# Side-chain swaps in a minibinder against BART-1

The only cysteine in the target sequence lay on a helix, about one turn from a phenylalanine, in a surface rich in acidic side chains. The target was protein BART-1 from Eubacteriales, and the design facing this surface was a helical minibinder of 90 residues. Every structure and every verdict on binding below came from computation rather than measurement.

Target sequence: MDIQFMKDYYYLRYEETDGENHFVDEAAYQEKQSEHSKMEDQLMEMVGGTESNVWKLYESIMCVYFDMEEIIKQAVYLQGAYDRERMLK

Starting binder: SELERLISAVDAFAAEAVEVVRKYEDFIAKKRLYALVHQLRKVKEGNIDLEKLYRDARKTFRRAKKVLEQNGDFERLEKLERLYREVMGA

Structure prediction before any mutation:
């Protein structure tokens, strides 16, 4: 397995261009997406809008969380490819 | 200055992208927007990484444009494109 090639392919297809993923449960994802938006609306109202320093901190927290999740998603992608290759030996 | 122009252009672009994300609840656009806003804040504080700022703006634009096209919101798309062109200096 060419790890660097796999990292580059992952980045281009899934991170840079938001490429299609055939395995996402679309209905479940949309439900969670709606739930998240509703909770953000609640927080936004509580803190007095998006200009609030609390809201700005929330945005930064989410940004860091997304960075952490991206590290894990790439690792899982590579692990899946590694596992599949070993299964075919 | 050129940096002040860029900061102002990205601010205006990001504000329009916020409206797209709020109207259509697209999580990927939200993720791109939060990265952009975070990076813009770092640039305003003197942490100058313009290559990353342009990259975050590009990813935000690409996703927000896709969302607007999918929803047929061509009025917002025209405005988003104009503001993005100002970020790129065109």
């Amino acid at each position: 397995m060419d790890i660097q090639f796999m990292k580059d392919y992952y980045y281009l297809r899934y991170e840079e261009t938001d490429g299609e993923n055939h395995f996402v449960d679309e209905a479940a994802y949309q439900e969670k997406q709606s739930e998240h938006s509703k909770m953000e609306d609640q927080l936004m109202e509580m803190v007095g809008g998006t200009e609030s320093n609390v809201w700005k901190l929330y945005e930064s927290i989410m940004c860091v969380y997304f960075d952490m999740e991206e590290i894990i998603k790439q690792a899982v992608y590579l692990q899946g490819a590694y596992d599949r290759e070993r299964m075919l030996k | 200055s050129e940096l002040e122009r860029l900061i102002s252009a990205v601010d205006a672009f990001a504000a329009e992208a916020v409206e797209v994300v709020r109207k259509y609840e697209d999580f990927i656009a939200k993720k791109r927007l939060y990265a952009l806003v975070h990076q813009l804040r770092k640039v305003k504080e003197g942490n100058i990484d313009l290559e990353k700022l342009y990259r975050d703006a590009r990813k935000t634009f690409r996703r927000a444009k896709k969302v607007l096209e999918q929803n047929g919101d061509f009025e917002r798309l025209e405005k988003l494109e104009r503001l993005y062109r100002e970020v790129m200096g065109a």

The binder's second helix supplied most of the starting interface, while basic residues on its third helix met target Glu15 and Glu16. Each mutant was made from, and compared with, the best design up to that point, called the baseline.

Mutant 1. Lys59→Glu reversed a charge on binder helix 3, where the lysine had contacted target Tyr11, Glu15 and Glu16. The mutant was predicted to match the baseline and was not kept. The glutamate lay near the like charge of target Asp18, but binder Arg62 gained a salt bridge to that aspartate, which may have compensated.

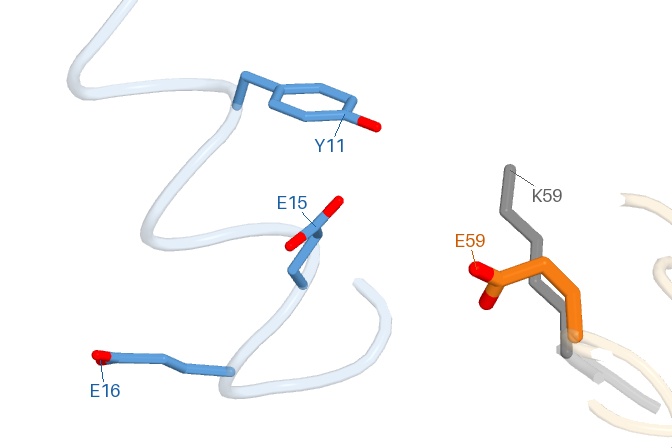
Lys59→Glu, with the old side chain in gray, the new one in orange, and target Tyr11, Glu15 and Glu16 in blue. Dashes in these pictures mark polar contacts in a single prediction; only those that persist from model to model count as bonds in the text.

Mutant 2. Arg32→Glu on helix 2 was combined with Lys59→Ile. The arginine had formed salt bridges with target Glu15 and Asp18. Against the baseline, predicted binding was weaker. Glu32 hydrogen-bonded to target Tyr14, which Ile59 only grazed. Removing two positive charges and adding a negative one probably suited this acidic patch poorly, although neither swap was tested alone.

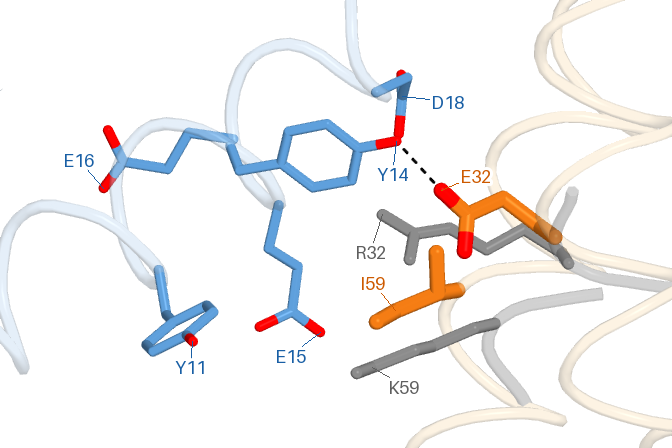
Arg32→Glu and Lys59→Ile with target Tyr11, Tyr14, Glu15, Glu16 and Asp18.

Mutant 3. Glu25→Lys altered a loop residue that rested on target Ser37 and made a backbone hydrogen bond to Gln33. The mutant was expected to come out level with the baseline. Lysine retained the Ser37 contact, suggesting that charge mattered little beside this neutral residue.

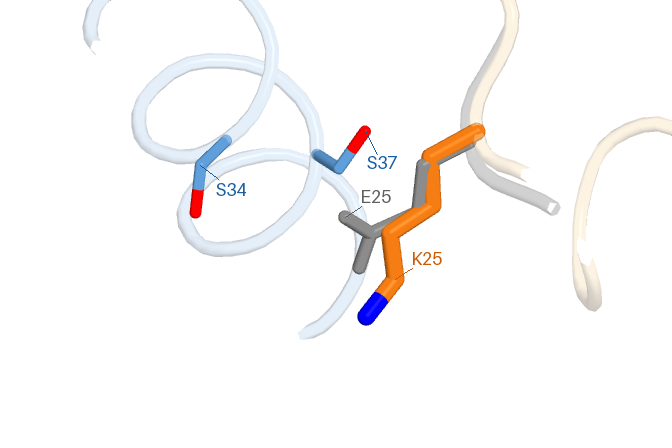
Glu25→Lys with target Ser34 and Ser37.

Mutant 4. Val37→Arg replaced a helix 2 residue that had scarcely reached target Glu59. The mutant was predicted to outperform the baseline and took its place. Arginine formed salt bridges with target Glu51 and Glu59 and a hydrogen bond to the backbone of Thr50. Its length and positive charge probably let it use acidic groups that valine could not.

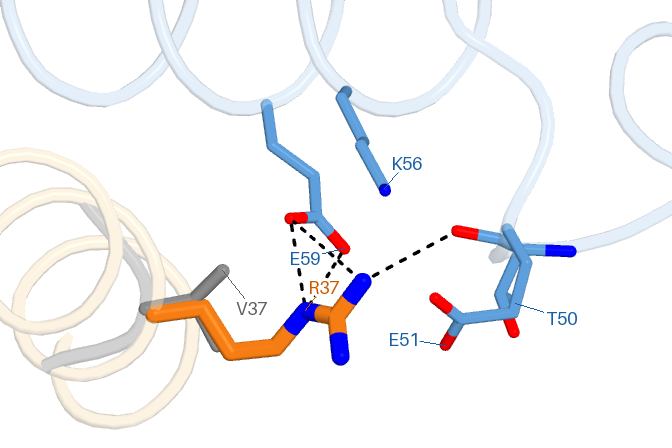
Val37→Arg with target Thr50, Glu51, Lys56 and Glu59.

Mutant 5. Val18→Met changed a helix 1 residue with no lasting target contact. Relative to the baseline, computed binding was stronger, and the swap was carried forward. Methionine lay against target Thr50. The longer, flexible side chain apparently extended the interface enough to outweigh contacts lost elsewhere, including that of binder Phe27 with target Tyr29.

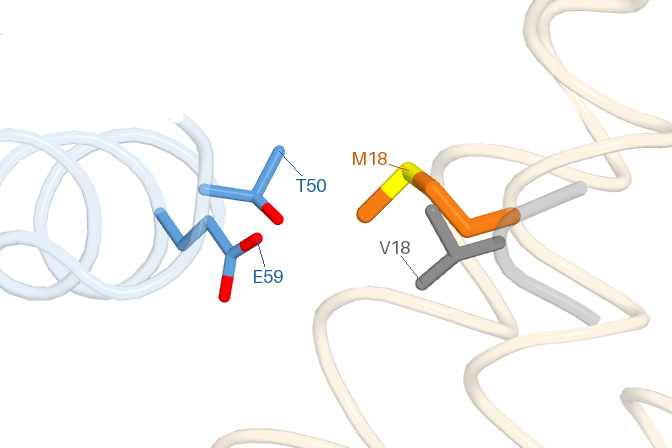
Val18→Met with target Thr50 and Glu59.

Mutant 6. Gln70→Lys added a charge to helix 3 at a position clear of the target. The prediction placed this mutant level with the baseline. Lysine found no partner either, which probably explained the indifference.

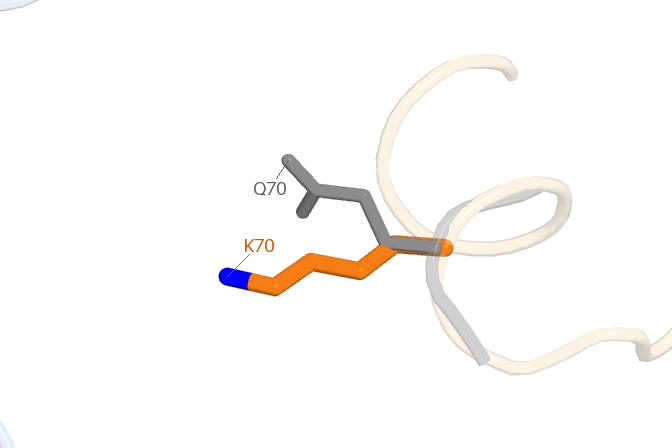
Gln70→Lys, with no target residue near enough to draw.

Mutant 7. Arg37→Met and Arg41→Pro replaced the two helix 2 arginines paired with target Glu59. Arg41 had also hydrogen-bonded to target Ser60 and the backbone of Lys56. The baseline was predicted to be by far the better binder. Methionine only brushed Glu59, and proline made no sustained contact. Lost salt bridges were a likely cause, and proline, lacking a backbone amide hydrogen, may also have strained the helix. The two swaps' shares could not be separated.

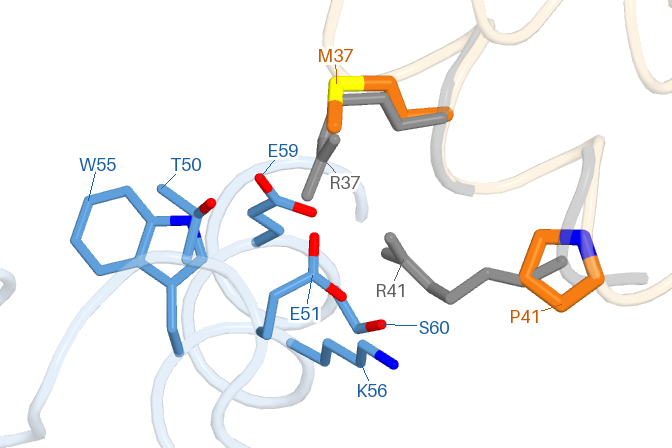
Arg37→Met and Arg41→Pro with target Thr50, Glu51, Lys56, Glu59 and Ser60.

Mutant 8. Glu2→Gly removed a side chain at the start of helix 1 that had not engaged the target. Mutant and baseline were equivalent in predicted binding. Glycine also made no contact, and extra flexibility so near the terminus presumably cost little.

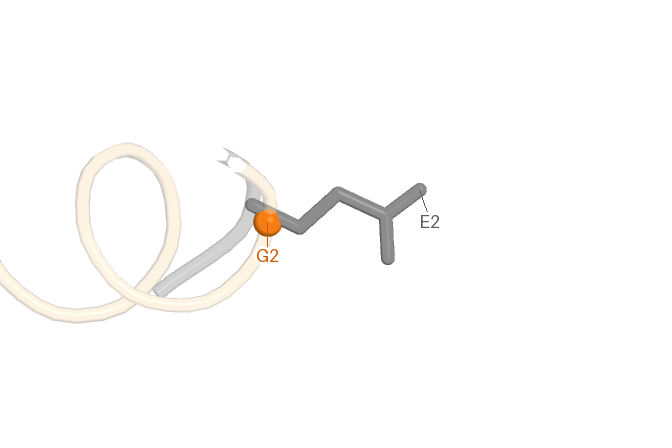
Glu2→Gly, with no target residue close enough to show.

Mutant 9. Tyr34→Val replaced an aromatic residue in the middle of helix 2 that hydrogen-bonded to target Glu40 and leaned on Glu59. The mutant was expected to fall behind the baseline. Valine touched target Glu59, Cys63 and Phe66, but the Glu40 bond disappeared, as did the hydrogen bonds from binder Lys30 to target His36 and Ser37. The smaller side chain probably supported this region less well.

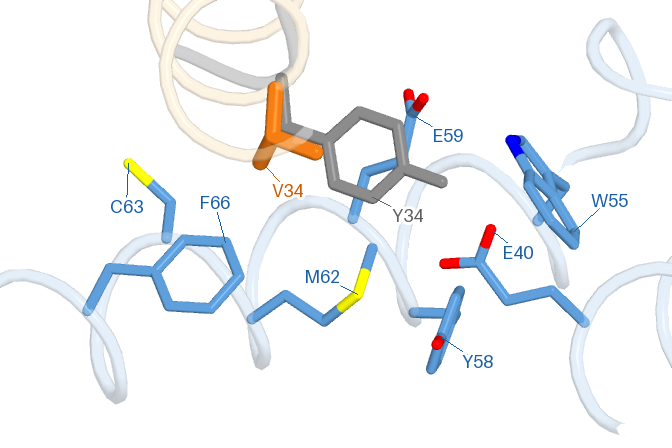
Tyr34→Val with target Glu40, Glu59, Cys63, Phe66 and their neighbours.

Mutant 10. Lys59→His changed the helix 3 lysine, which in this baseline bridged target Glu15 and Glu16. The mutant was predicted to bind as well as the baseline. Histidine exchanged those salt bridges for a hydrogen bond to Glu16. Together with mutant 1, this suggested that the position did not require a positive charge.

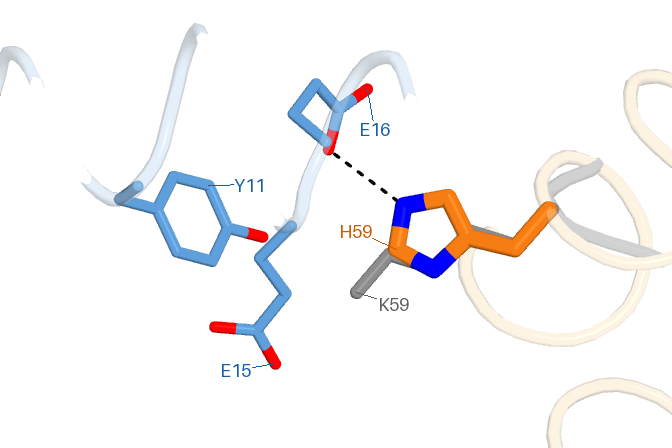
Lys59→His with target Tyr11, Glu15 and Glu16.

Mutant 11. Tyr34→Phe and His38→Val removed the helix 2 groups that hydrogen-bonded to target Glu40 and Ser60, respectively. Compared with the baseline, modelled binding was equivalent. Phenylalanine nestled against target Trp55, Tyr58, Glu59 and Met62, and valine against Glu59 and Cys63. Nonpolar packing may have replaced the hydrogen bonds, or a gain from one swap may have hidden a loss from the other. Both were set aside.

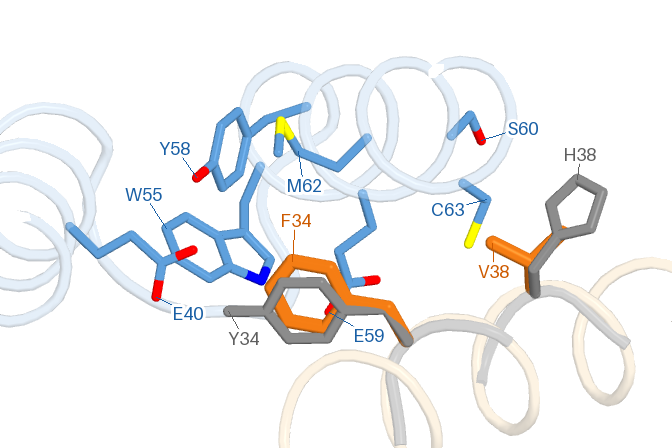
Tyr34→Phe and His38→Val with target Glu40, Trp55, Tyr58, Glu59, Ser60, Met62 and Cys63.

Mutant 12. Arg55→Gly deleted a helix 3 side chain that just reached target Glu16. The mutant was expected to finish even with the baseline. Glycine made no contact, and the arginine had probably been too peripheral to be missed.

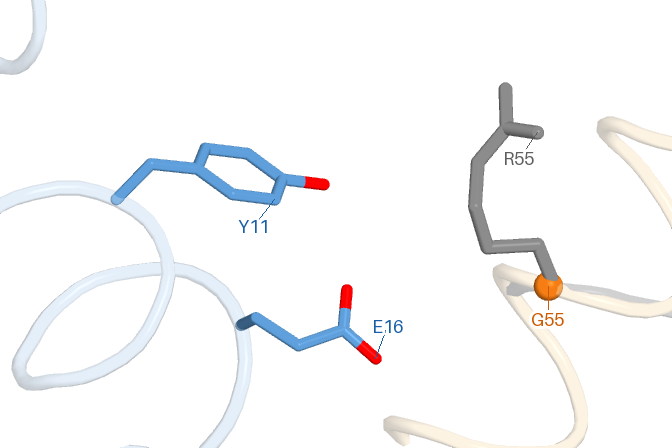
Arg55→Gly with target Tyr11 and Glu16.

Mutant 13. Ile28→Arg on helix 2 accompanied Arg62→Leu on helix 3. The isoleucine had rested on target Asp18, and the arginine had paired with Glu16. The predicted result was a match for the baseline. Leu62 lost touch with the target, while Arg28 formed a salt bridge with target Glu26 and lay against Tyr29. The new ion pair may have offset the old one.

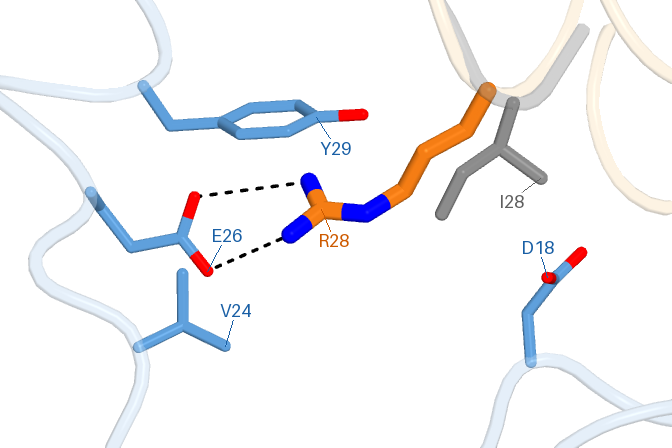
Ile28→Arg with target Asp18, Val24, Glu26 and Tyr29.

Mutant 14. Ile28→Glu replaced the same isoleucine beside target Asp18. Set against the baseline, it gave equivalent predicted binding. The glutamate sat near the aspartate's negative charge but hydrogen-bonded to target Tyr29, perhaps balancing the repulsion. Binder Met18 also parted from target Thr50, as in mutant 11, so that contact alone did not fully explain the gain in mutant 5.

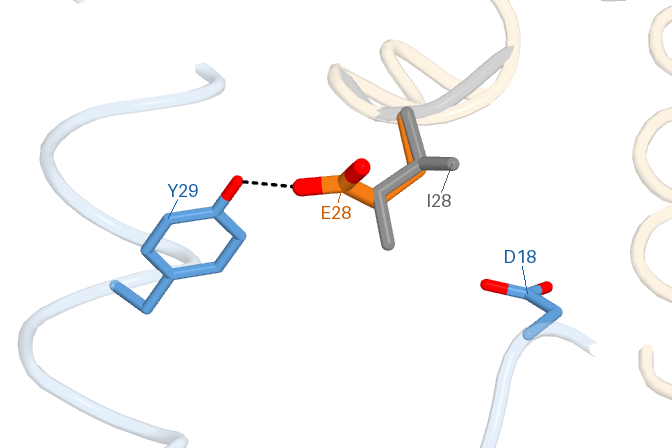
Ile28→Glu with target Asp18 and Tyr29.

Mutant 15. Tyr34→Ala put a methyl group in place of the side chain that met target Glu40 and Glu59. This mutant was predicted to come out far behind the baseline. Alanine kept only the Glu59 contact, and binder Lys30 let go of target His36. The series suggested a need for bulk: valine was costly, alanine more so, and phenylalanine was tolerated, at least alongside Val38.

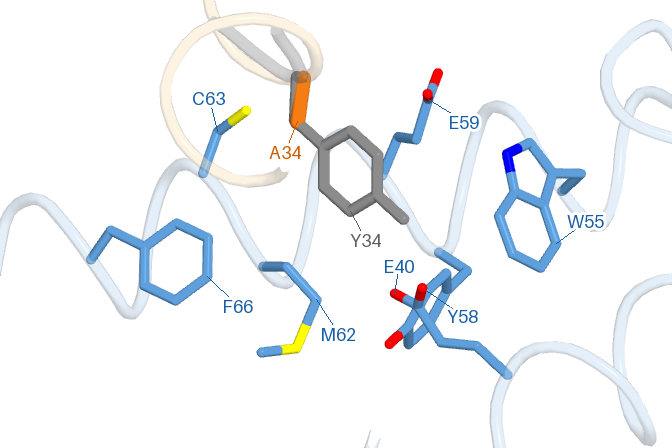
Tyr34→Ala with target Glu40, Glu59, Met62, Phe66 and their neighbours.

Mutant 16. Ala35→Lys and His38→Val changed successive turns of helix 2. The alanine had lightly touched target Cys63, and the histidine had hydrogen-bonded to Ser60. The pair was predicted to outperform the baseline, and both swaps were carried forward. Lysine lay along target Cys63 and formed a salt bridge with Asp67, valine met Glu59 and Cys63, and binder Tyr34 gained contact with target Phe66. Fuller packing around the cysteine was a plausible reason, but neither swap was isolated.

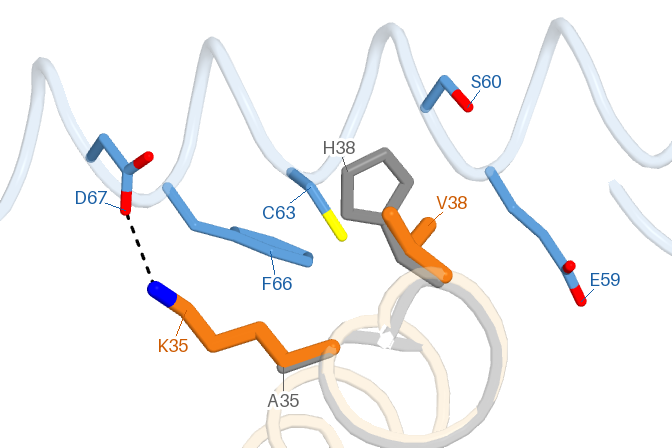
Ala35→Lys and His38→Val with target Glu59, Ser60, Cys63, Phe66 and Asp67.

Mutant 17. Lys30→Tyr and Lys31→Tyr placed adjacent rings on helix 2. Lys30 had hydrogen-bonded to target His36 and Ser37 and paired with Glu40, while Lys31 had lain on target Phe66, near the like charge of Lys73. Against the baseline, predicted binding was much weaker. Tyr30 reached target Gln33 and His36, and Tyr31 stayed on Phe66, but the binder shifted and lost contacts with target Ser37 and Met44. The missing salt bridge and the added bulk may both have contributed.

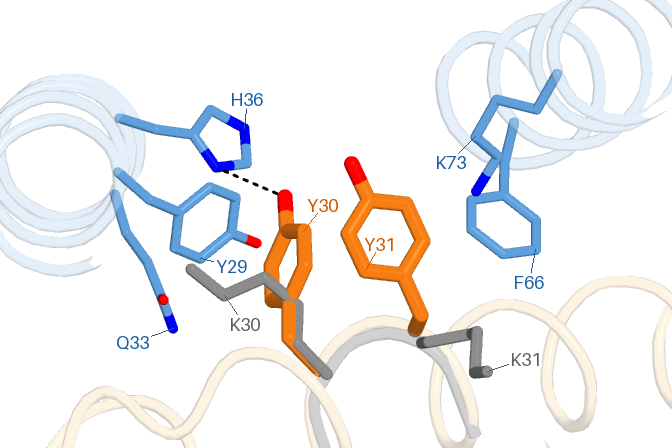
Lys30→Tyr and Lys31→Tyr, with the old binder laid onto the new pose, beside target Tyr29, Gln33, His36, Phe66 and Lys73.

Mutant 18. Lys35→Ile replaced the lysine that touched target Cys63 and paired with Asp67. The mutant was expected to come out level with the baseline. Isoleucine gave up the salt bridge but covered target Cys63 and Phe66, suggesting that nonpolar contact could serve equally well.

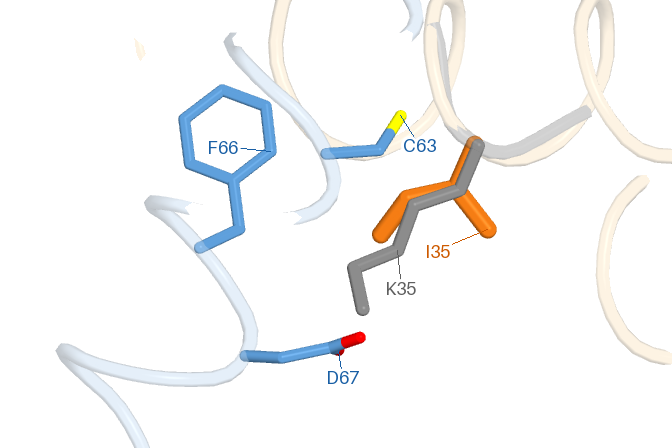
Lys35→Ile with target Cys63, Phe66 and Asp67.

Mutant 19. Ser8→Asp, at a helix 1 position out of contact with the target, accompanied Lys35→Tyr beside target Cys63 and Asp67. The mutant was predicted to match the baseline, which was retained. Asp8 made no contact, while tyrosine lay on target Cys63 and Phe66 and hydrogen-bonded to Asp67. Contact with the cysteine, shared by lysine, isoleucine and tyrosine, may have mattered more than charge.

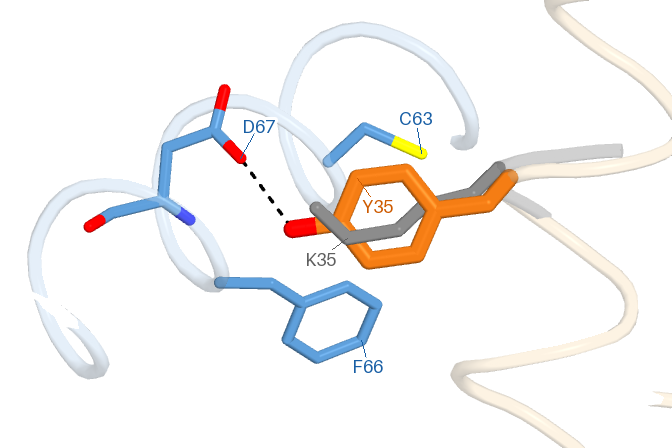
Lys35→Tyr with target Cys63, Phe66 and Asp67.

The best design overall was mutant 16, which carried Val18→Met, Ala35→Lys, Val37→Arg and His38→Val. It was predicted to bind far better than the starting design, and its interface was modelled with confidence.

Final binder: SELERLISAVDAFAAEAMEVVRKYEDFIAKKRLYKLRVQLRKVKEGNIDLEKLYRDARKTFRRAKKVLEQNGDFERLEKLERLYREVMGA

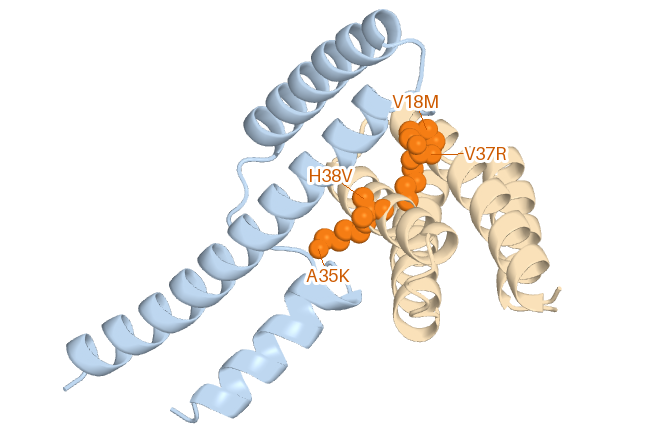
The final complex, with the target in pale blue, the binder in pale orange, and side chains that differ from the start as orange spheres.

The predictions favored a binder whose second helix combined a well-packed centre with positive charges directed at the target's acidic groups. At the centre, they favored a large aromatic residue at binder position 34 and a pair of side chains against target Cys63: valine at 38, with lysine, isoleucine or tyrosine at 35. Around it, they favored arginine at 37 for target Glu51 and Glu59, and methionine at 18 near target Thr50. Binder Lys30, Arg32 and Arg41 also appeared worth keeping opposite target Glu40, the Glu15 and Asp18 patch, and Glu59, respectively, although each was changed only in a double mutant.

Binder positions 2, 8, 25, 28, 55, 59, 62 and 70 each accepted at least one swap without a clear predicted change. The changes to avoid, according to the models, were a small residue at 34, paired tyrosines at 30 and 31, glutamate at 32 combined with isoleucine at 59, and the replacement of the arginines at 37 and 41 by methionine and proline.